Interviewer: The starting design is a nanobody against a YdhG-like domain-containing protein from unclassified Microbacteriaceae.

The target is: MPKPTPESVDAYLAGLDAPHRELMSAILDFALTEFPGTTTTIAWKKPHVKLGSEYVLGLEALTHHLFFHPFSEKIITDFASRLTEYKTGKRSIQIPLGWEFDSELMRDILSARIAQVG

The nanobody is: QVQLQESGGGLVQAGSSLRLACAATGSISNISSSGWYRQAPGKQRGMVAIISEFGYAYYADSVKGRFTISRDNAKNTVYLQMNSLKPEDTATYYCHATARDGVNGLSHRVPYWGQGTQVTVSS

Predicted complex (target, then binder):
């Protein structure tokens, strides 16, 4: 059977094992706390952070990491020198489960995305 | 509503340790993370350490390896163990909590703050 759309971000998190749940929860709390006015919702069956109608961040739990999607190829290219230790796609960053949380990097990435949509 | 009460600040010599505590009361089941910020004279208030409701902790670079945040769920209290204190750690330390709040079908976070406790580290 195809997986149902989660009823909420909390429902999505509840279905994860502890390493994924704990890290994703920390990232979501960081975004919502550091950037007032942002909210969370489910879109494309995955957690997202929005500012108004604009998507700021998408997250997905994959087997060995989190998929971190700032919705911007420009951000990935602009931050390339700070992302050398990360696996990246065109618009994505893989966050390993053993990640030492880099609040400065995350703040700067999210600030850049919010500036694009603001 | 969440109420936060700090304790454990003081005046110590460089190299000493202190342990701050922050007790939470009120609507504590909605707390999604809590921790500590600090503000030195003439500076902006900055994050020191945060612990999520699931135990994931992170720190400002300046305190990594010296400070440890922990939580006692039975007492609804968050602790900051501060080792190897430096004069640069001198600041007012504020307990902080972030609570879930749903408005118009959307989920967001509301910050709560304690009144602050002074930590002074003399050389």
């Amino acid at each position: 059977m195809p997986k149902p759309t989660p009823e909420s971000v909390d429902a999505y998190l509840a279905g994860l094992d502890a390493p994924h749940r704990e890290l994703m929860s920390a990232i979501l709390d960081f975004a919502l706390t550091e950037f007032p006015g942002t909210t969370t919702t489910i879109a494309w069956k995955k957690p997202h952070v929005k500012l108004g109608s604009e998507y700021v961040l998408g997250l997905e739990a994959l087997t060995h990491h989190l998929f971190f999607h700032p919705f911007s190829e420009k951000i990935i290219t602009d931050f390339a020198s700070r992302l050398t230790e990360y696996k990246t796609g065109k618009r994505s960053i893989q966050i390993p489960l053993g990640w030492e949380f880099d609040s400065e990097l995350m703040r700067d990435i999210l600030s850049a995305r919010i500036a694009q949509v603001g | 509503q969440v109420q936060l009460q700090e304790s454990g600040g003081g005046l110590v010599q460089a190299g000493s340790s202190l342990r701050l505590a922050c007790a939470a009361t009120g609507s504590i089941s909605n707390i999604s993370s809590s921790g500590w910020y600090r503000q030195a004279p003439g500076k902006q208030r900055g994050m020191v350490a945060i612990i999520s409701e699931f135990g994931y902790a992170y720190y400002a670079d300046s305190v990594k390896g010296r400070f440890t945040i922990s939580r006692d769920n039975a007492k609804n209290t968050v602790y900051l163990q501060m080792n190897s204190l430096k004069p640069e750690d001198t600041a007012t330390y504020y307990c902080h909590a972030t609570a879930r709040d749903g408005v118009n079908g959307l989920s967001h976070r509301v910050p709560y703050w304690g009144q602050g406790t002074q930590v002074t580290v003399s050389s």

How does it sit?

Designer: It lies across a largely helical, acidic face. Every structure and binding outcome here is computed, not measured, and numbering runs sequentially along each chain. The binder's CDR1 meets target Asp29, its CDR2 aromatics cover the patch around Glu22, Ala26 and Phe101, and its CDR3 reaches Asp29 and Thr33. Framework residues Tyr37 and Lys64 engage target Glu34 and Glu100.

Interviewer: Does Thr98→Asp, in the binder's CDR3, improve binding?

Designer: No, it makes predicted binding far worse. Thr98 hydrogen-bonds to target Thr33, whereas the mutant has no reliable docked position. An added negative charge is probably unwelcome so near target Asp29.

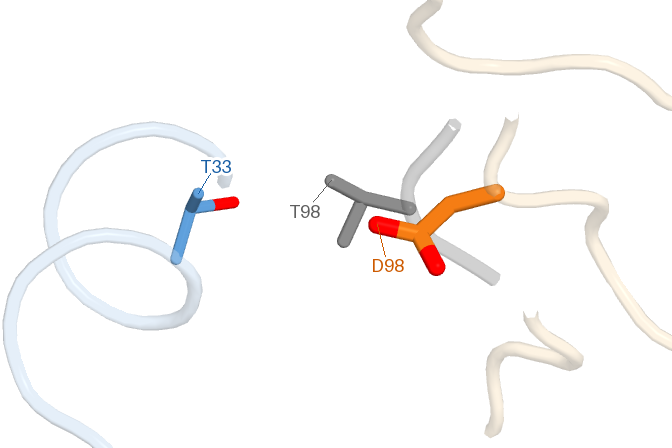
Thr98→Asp beside target Thr33, with the old side chain gray, the new one orange and target residues blue. The close-ups each come from a single predicted structure, whose polar contacts are dashed; the discussion ignores those that don't recur across predictions.

Interviewer: Weaker or stronger: the binder with Phe54→Gly in CDR2?

Designer: Stronger, by prediction, so it becomes the incumbent. Phe54 rests against target Arg21, Glu22 and Ser25, while glycine hydrogen-bonds to Glu22 through its backbone. The binder shifts, gaining hydrogen bonds from its Ser33 to target Asp29 and its Gln44 to target Arg107, though Tyr37 loses its bond to target Glu34. Removing the ring may let it settle more comfortably.

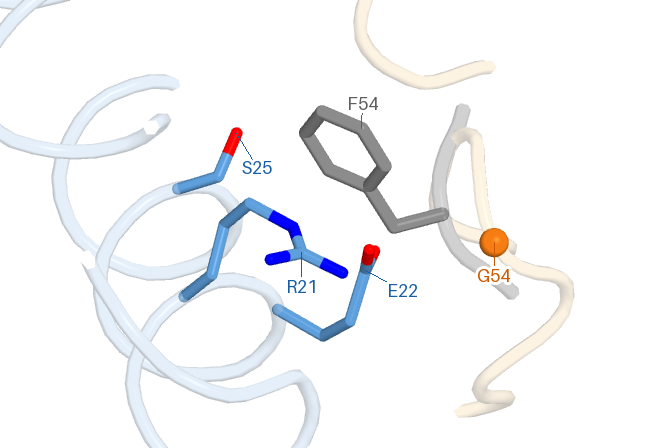
Phe54→Gly with target Arg21, Glu22 and Ser25.

Interviewer: Is Arg109→Lys, in CDR3, an upgrade?

Designer: No, a steep predicted downgrade. In the incumbent, Arg109 forms salt bridges with target Asp10 and Asp29, hydrogen-bonds to Ser25 and leans on Leu32. With lysine, the placement becomes uncertain. The charge is unchanged, so the likely loss is arginine's broad guanidinium group, which can hold several partners at once.

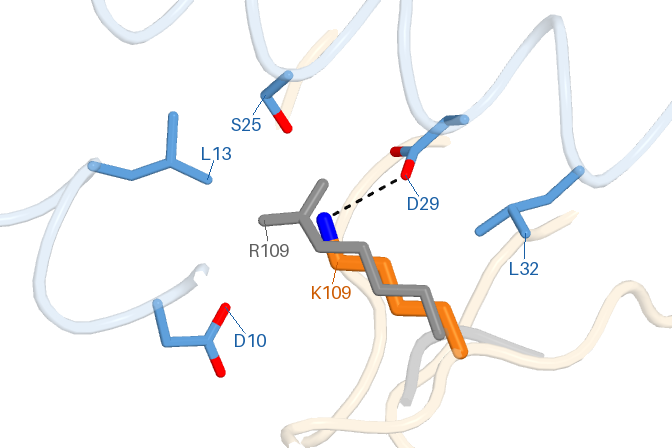
Arg109→Lys with target Asp10, Leu13, Ser25, Asp29 and Leu32.

Interviewer: Could you say whether Tyr58→Phe, in CDR2, is a favourable change?

Designer: It is predicted to be about neutral, so the incumbent stays. Either ring sits against target Leu23, Ala26 and Phe101. That suggests the ring does the work on this hydrophobic patch and the hydroxyl adds little.

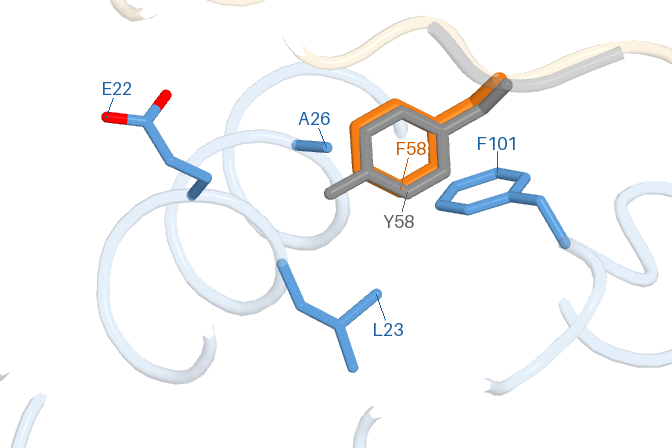
Tyr58→Phe with target Glu22, Leu23, Ala26 and Phe101.

Interviewer: Is the effect of Ser33→Arg + Gly54→Ala on affinity positive, negative or null?

Designer: Strongly negative, as modelled. The binder's Ser33, in CDR1, hydrogen-bonds to target Asp29, and its Gly54 backbone to Glu22, but the mutant finds no convincing fit. Arginine may be too bulky despite its complementary charge, or alanine may strain the loop. I cannot separate the two.

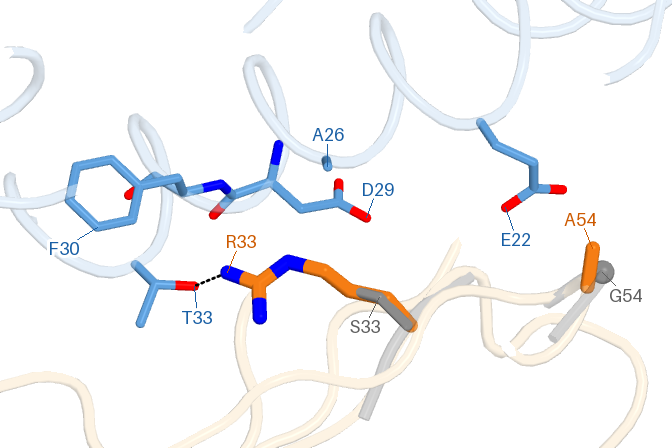
Ser33→Arg + Gly54→Ala with target Glu22, Ala26, Asp29, Phe30 and Thr33.

Interviewer: Would Ser32→Thr + Ser52→Val, in CDR1 and CDR2, make a stronger or weaker candidate?

Designer: Stronger, the prediction suggests, and both swaps enter the incumbent. Threonine keeps serine's hydrogen bond to target Asp29. Valine trades a hydrogen bond with target Glu22 for packing against Glu22 and Ala26. The binder's Tyr37 regains its bond to target Glu34, while Gln44 and Gly54 lose theirs. A small nonpolar group plausibly suits the surface by Ala26, but neither swap can take the credit alone.

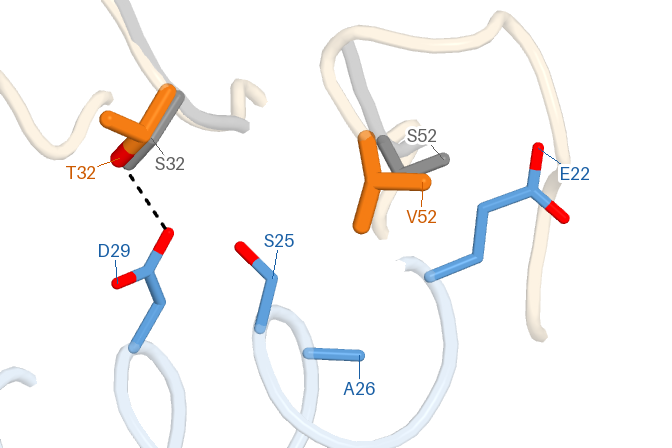
Ser32→Thr + Ser52→Val with target Glu22, Ser25, Ala26 and Asp29.

Interviewer: Does His108→Leu, in CDR3, improve binding?

Designer: No, computed binding is far worse. Histidine and leucine each only graze target Thr40, so the contacts don't explain the drop. Histidine might help shape the loop that presents its neighbour Arg109.

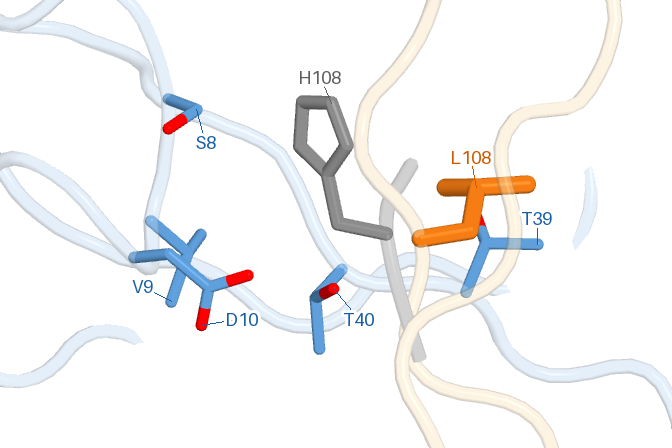
His108→Leu with target Ser8, Val9, Asp10, Thr39 and Thr40.

Interviewer: Weaker or stronger with Ser33→Gly + Tyr56→Lys, in CDR1 and CDR2?

Designer: Weaker, in the prediction. Glycine lacks serine's hydroxyl and hardly reaches target Asp29, and the binder's Thr32 loses its hydrogen bond to that residue too. Lysine lies against target Glu22 as tyrosine does, without forming a salt bridge. The binder's Ile50 also moves from target Phe30 to Ala26 and Phe101. I suspect the looser hold on Asp29, though either swap could contribute.

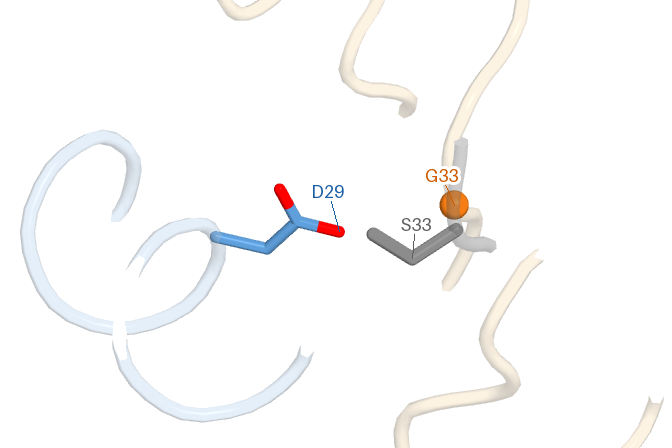
Ser33→Gly beside target Asp29.

Interviewer: Is Thr98→Leu an upgrade?

Designer: No, a large predicted downgrade. In the incumbent, Thr98 packs against target Asp29, and leucine does too, but the binder shifts. Its Tyr56, Tyr58 and Lys64 gain contacts, while framework Met47 comes away from target Phe30, Phe101 and Ser103. Taken with the aspartate mutant, this suggests the position prefers something small and uncharged.

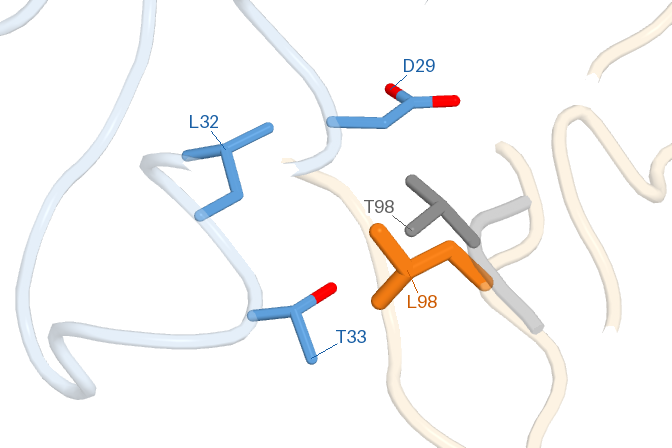
Thr98→Leu with target Asp29, Leu32 and Thr33.

Interviewer: Is Ile50→Val + Val52→Pro, both in CDR2, a favourable change?

Designer: No, it is predicted to be highly unfavourable. The binder's Ile50 covers target Phe30, and Val52 covers Glu22 and Ala26, whereas the mutant cannot be placed with confidence. The shorter valine may fall short of Phe30, or proline may distort the backbone, or both.

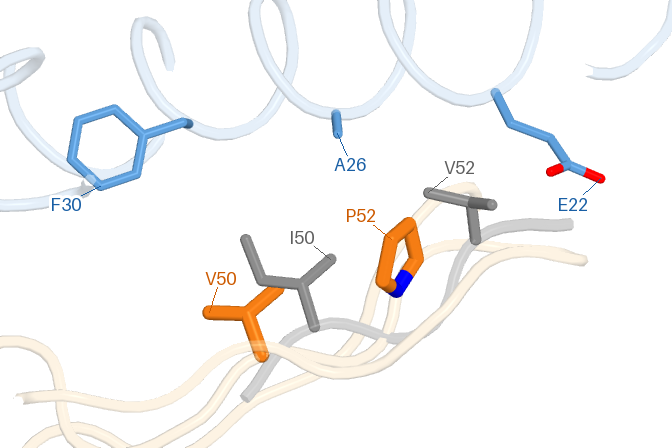
Ile50→Val + Val52→Pro with target Glu22, Ala26 and Phe30.

Interviewer: Is the effect of Tyr56→His, on its own, positive, negative or null?

Designer: Positive for predicted affinity, making this mutant the incumbent. Both rings rest on target Glu22, and elsewhere the binder's Arg109 merely loses touch with target Leu32. A smaller polar ring may suit the acidic neighbour, but the contacts show no clear cause.

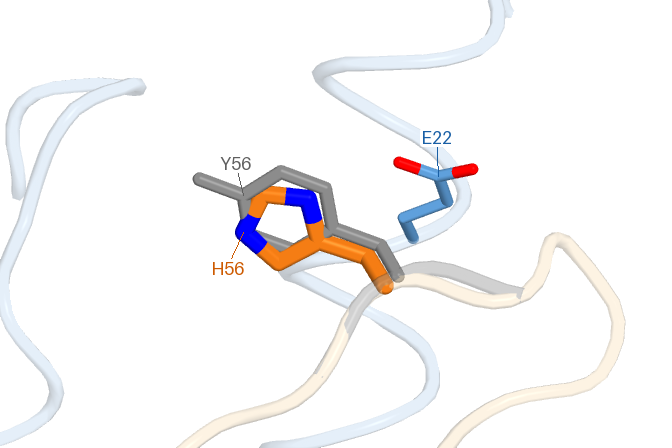
Tyr56→His beside target Glu22.

Interviewer: Would Leu106→Met + Arg109→Val, in CDR3, be a stronger or weaker candidate?

Designer: Much weaker, by prediction. Leu106 only brushes target Glu7, while Arg109 links Asp10, Asp29 and Ser25, and the mutant has no dependable binding position. Valine can make none of those polar bonds. Since lysine alone also fares badly there, losing arginine is the likelier cause, although methionine isn't cleared.

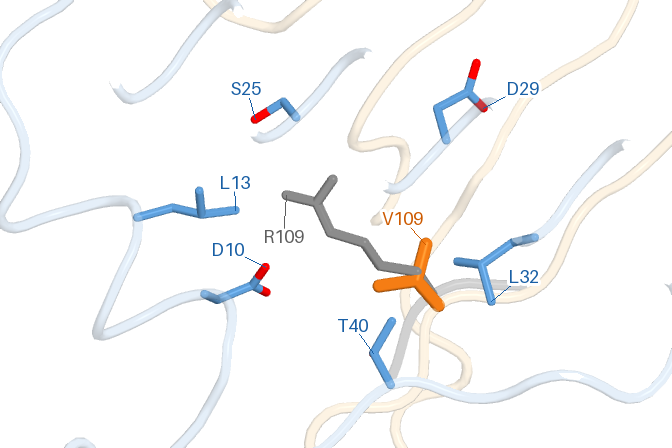
Arg109→Val with target Asp10, Leu13, Ser25, Asp29, Leu32 and Thr40.

Interviewer: Does His56→Tyr + Pro111→Ala improve binding?

Designer: No, modelled binding is worse. Tyrosine takes over histidine's contact with target Glu22, and CDR3 position 111 skims target Leu32 and Thr33 either way. The binder's Ser107 gains a backbone hydrogen bond to target Thr40 and Arg109 touches Leu32 again, without rescuing it. Undoing the helpful histidine swap could account for the drop, leaving alanine's share unknown.

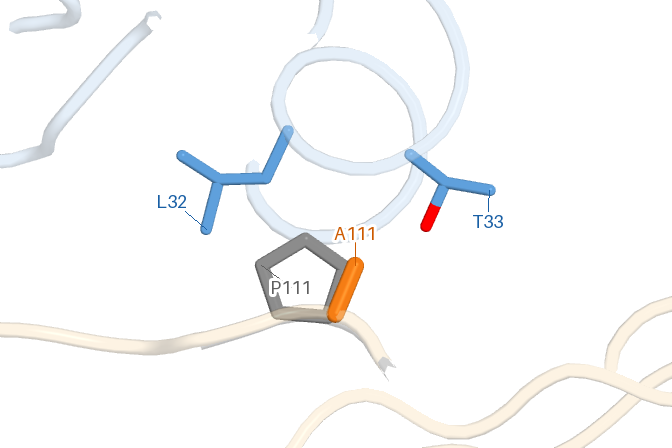
Pro111→Ala with target Leu32 and Thr33.

Interviewer: Weaker or stronger with His108→Lys + Pro111→Ala?

Designer: Weaker, as computed. His108 has no lasting target contact in the incumbent, and lysine only brushes target Thr39 and Thr40. Alanine, like proline, makes slight contact with Leu32 and Thr33. Among other adjustments, the binder's Ile50 leaves target Phe30 for Ala26 and Phe101. Both swaps might disturb the shape of CDR3, but neither is tested alone.

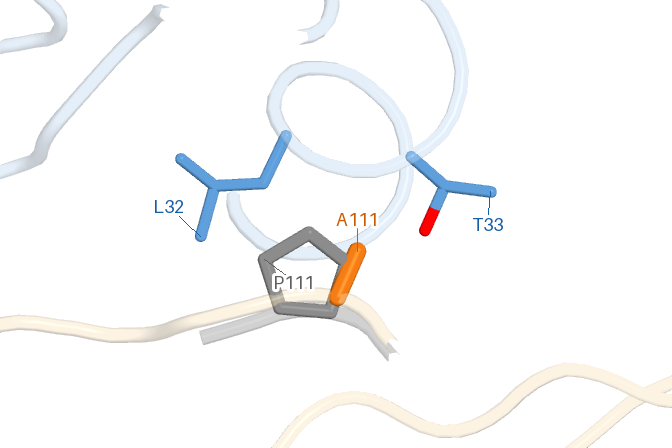
Pro111→Ala alongside target Leu32 and Thr33.

Interviewer: Is His56→Asn + Tyr58→Met an upgrade?

Designer: No, a major predicted downgrade. Asparagine still meets target Glu22. Methionine still touches target Leu23, Ala26 and Phe101, but lacks the hydrogen bond Tyr58 makes to the Leu23 backbone in this incumbent. The binder's Tyr37 and Ile50 also lose packing against target Glu34 and Phe30. Since phenylalanine is tolerated at 58, losing one or both rings probably matters more than losing the hydroxyl.

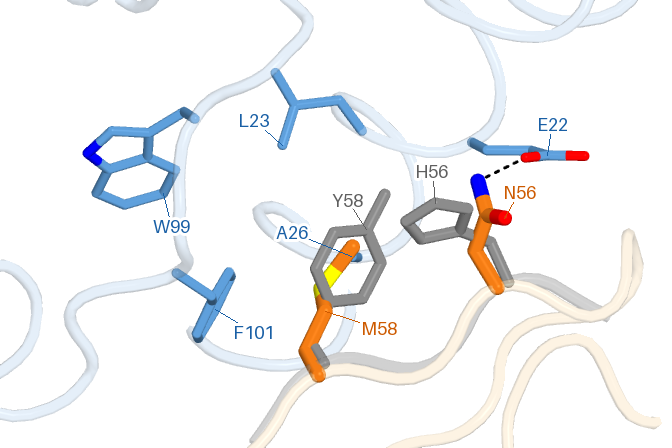
His56→Asn + Tyr58→Met with target Glu22, Leu23, Ala26, Trp99 and Phe101.

Interviewer: Which design comes out best overall?

Designer: The one carrying Ser32→Thr + Ser52→Val + Phe54→Gly + Tyr56→His. It is predicted to bind far better than the start, with a confidently modelled interface.

Its sequence is: QVQLQESGGGLVQAGSSLRLACAATGSISNITSSGWYRQAPGKQRGMVAIIVEGGHAYYADSVKGRFTISRDNAKNTVYLQMNSLKPEDTATYYCHATARDGVNGLSHRVPYWGQGTQVTVSS

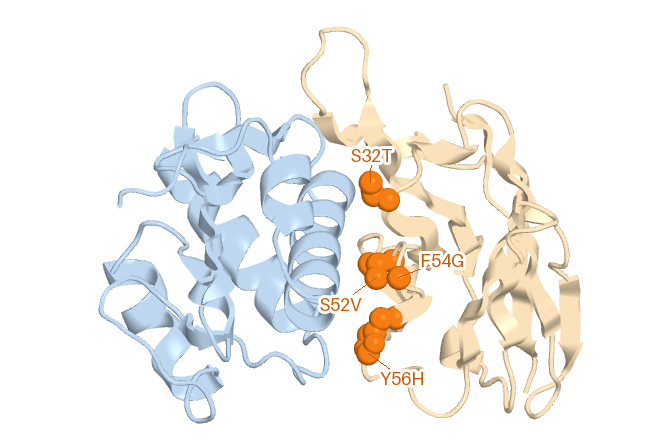
The whole final complex, with the target pale blue, the binder pale orange and side chains that differ from the start as orange spheres.

Interviewer: What does this target want from a binder?

Designer: The predictions favour a firm hold on its acidic residues. Binder Arg109 bridges target Asp10 and Asp29, the small hydroxyl side chains of Thr32 and Ser33 also bind Asp29, and Arg100 and Ser107 add to the hold on Asp10. Framework Tyr37 and Lys64 engage target Glu34 and Glu100.

They also favour nonpolar cover over target Leu23, Ala26, Phe30 and Phe101, supplied by binder Met47, Ile50, Val52 and an aromatic ring at 58. Near target Glu22, they prefer glycine to phenylalanine at binder position 54, and histidine to tyrosine at 56.

They argue against replacing Arg109, even with lysine, and against an acid or a bulkier hydrophobe at Thr98. His108 is best kept despite its scant contact, and so, less certainly, are Ser33 and Pro111, which change only in paired swaps.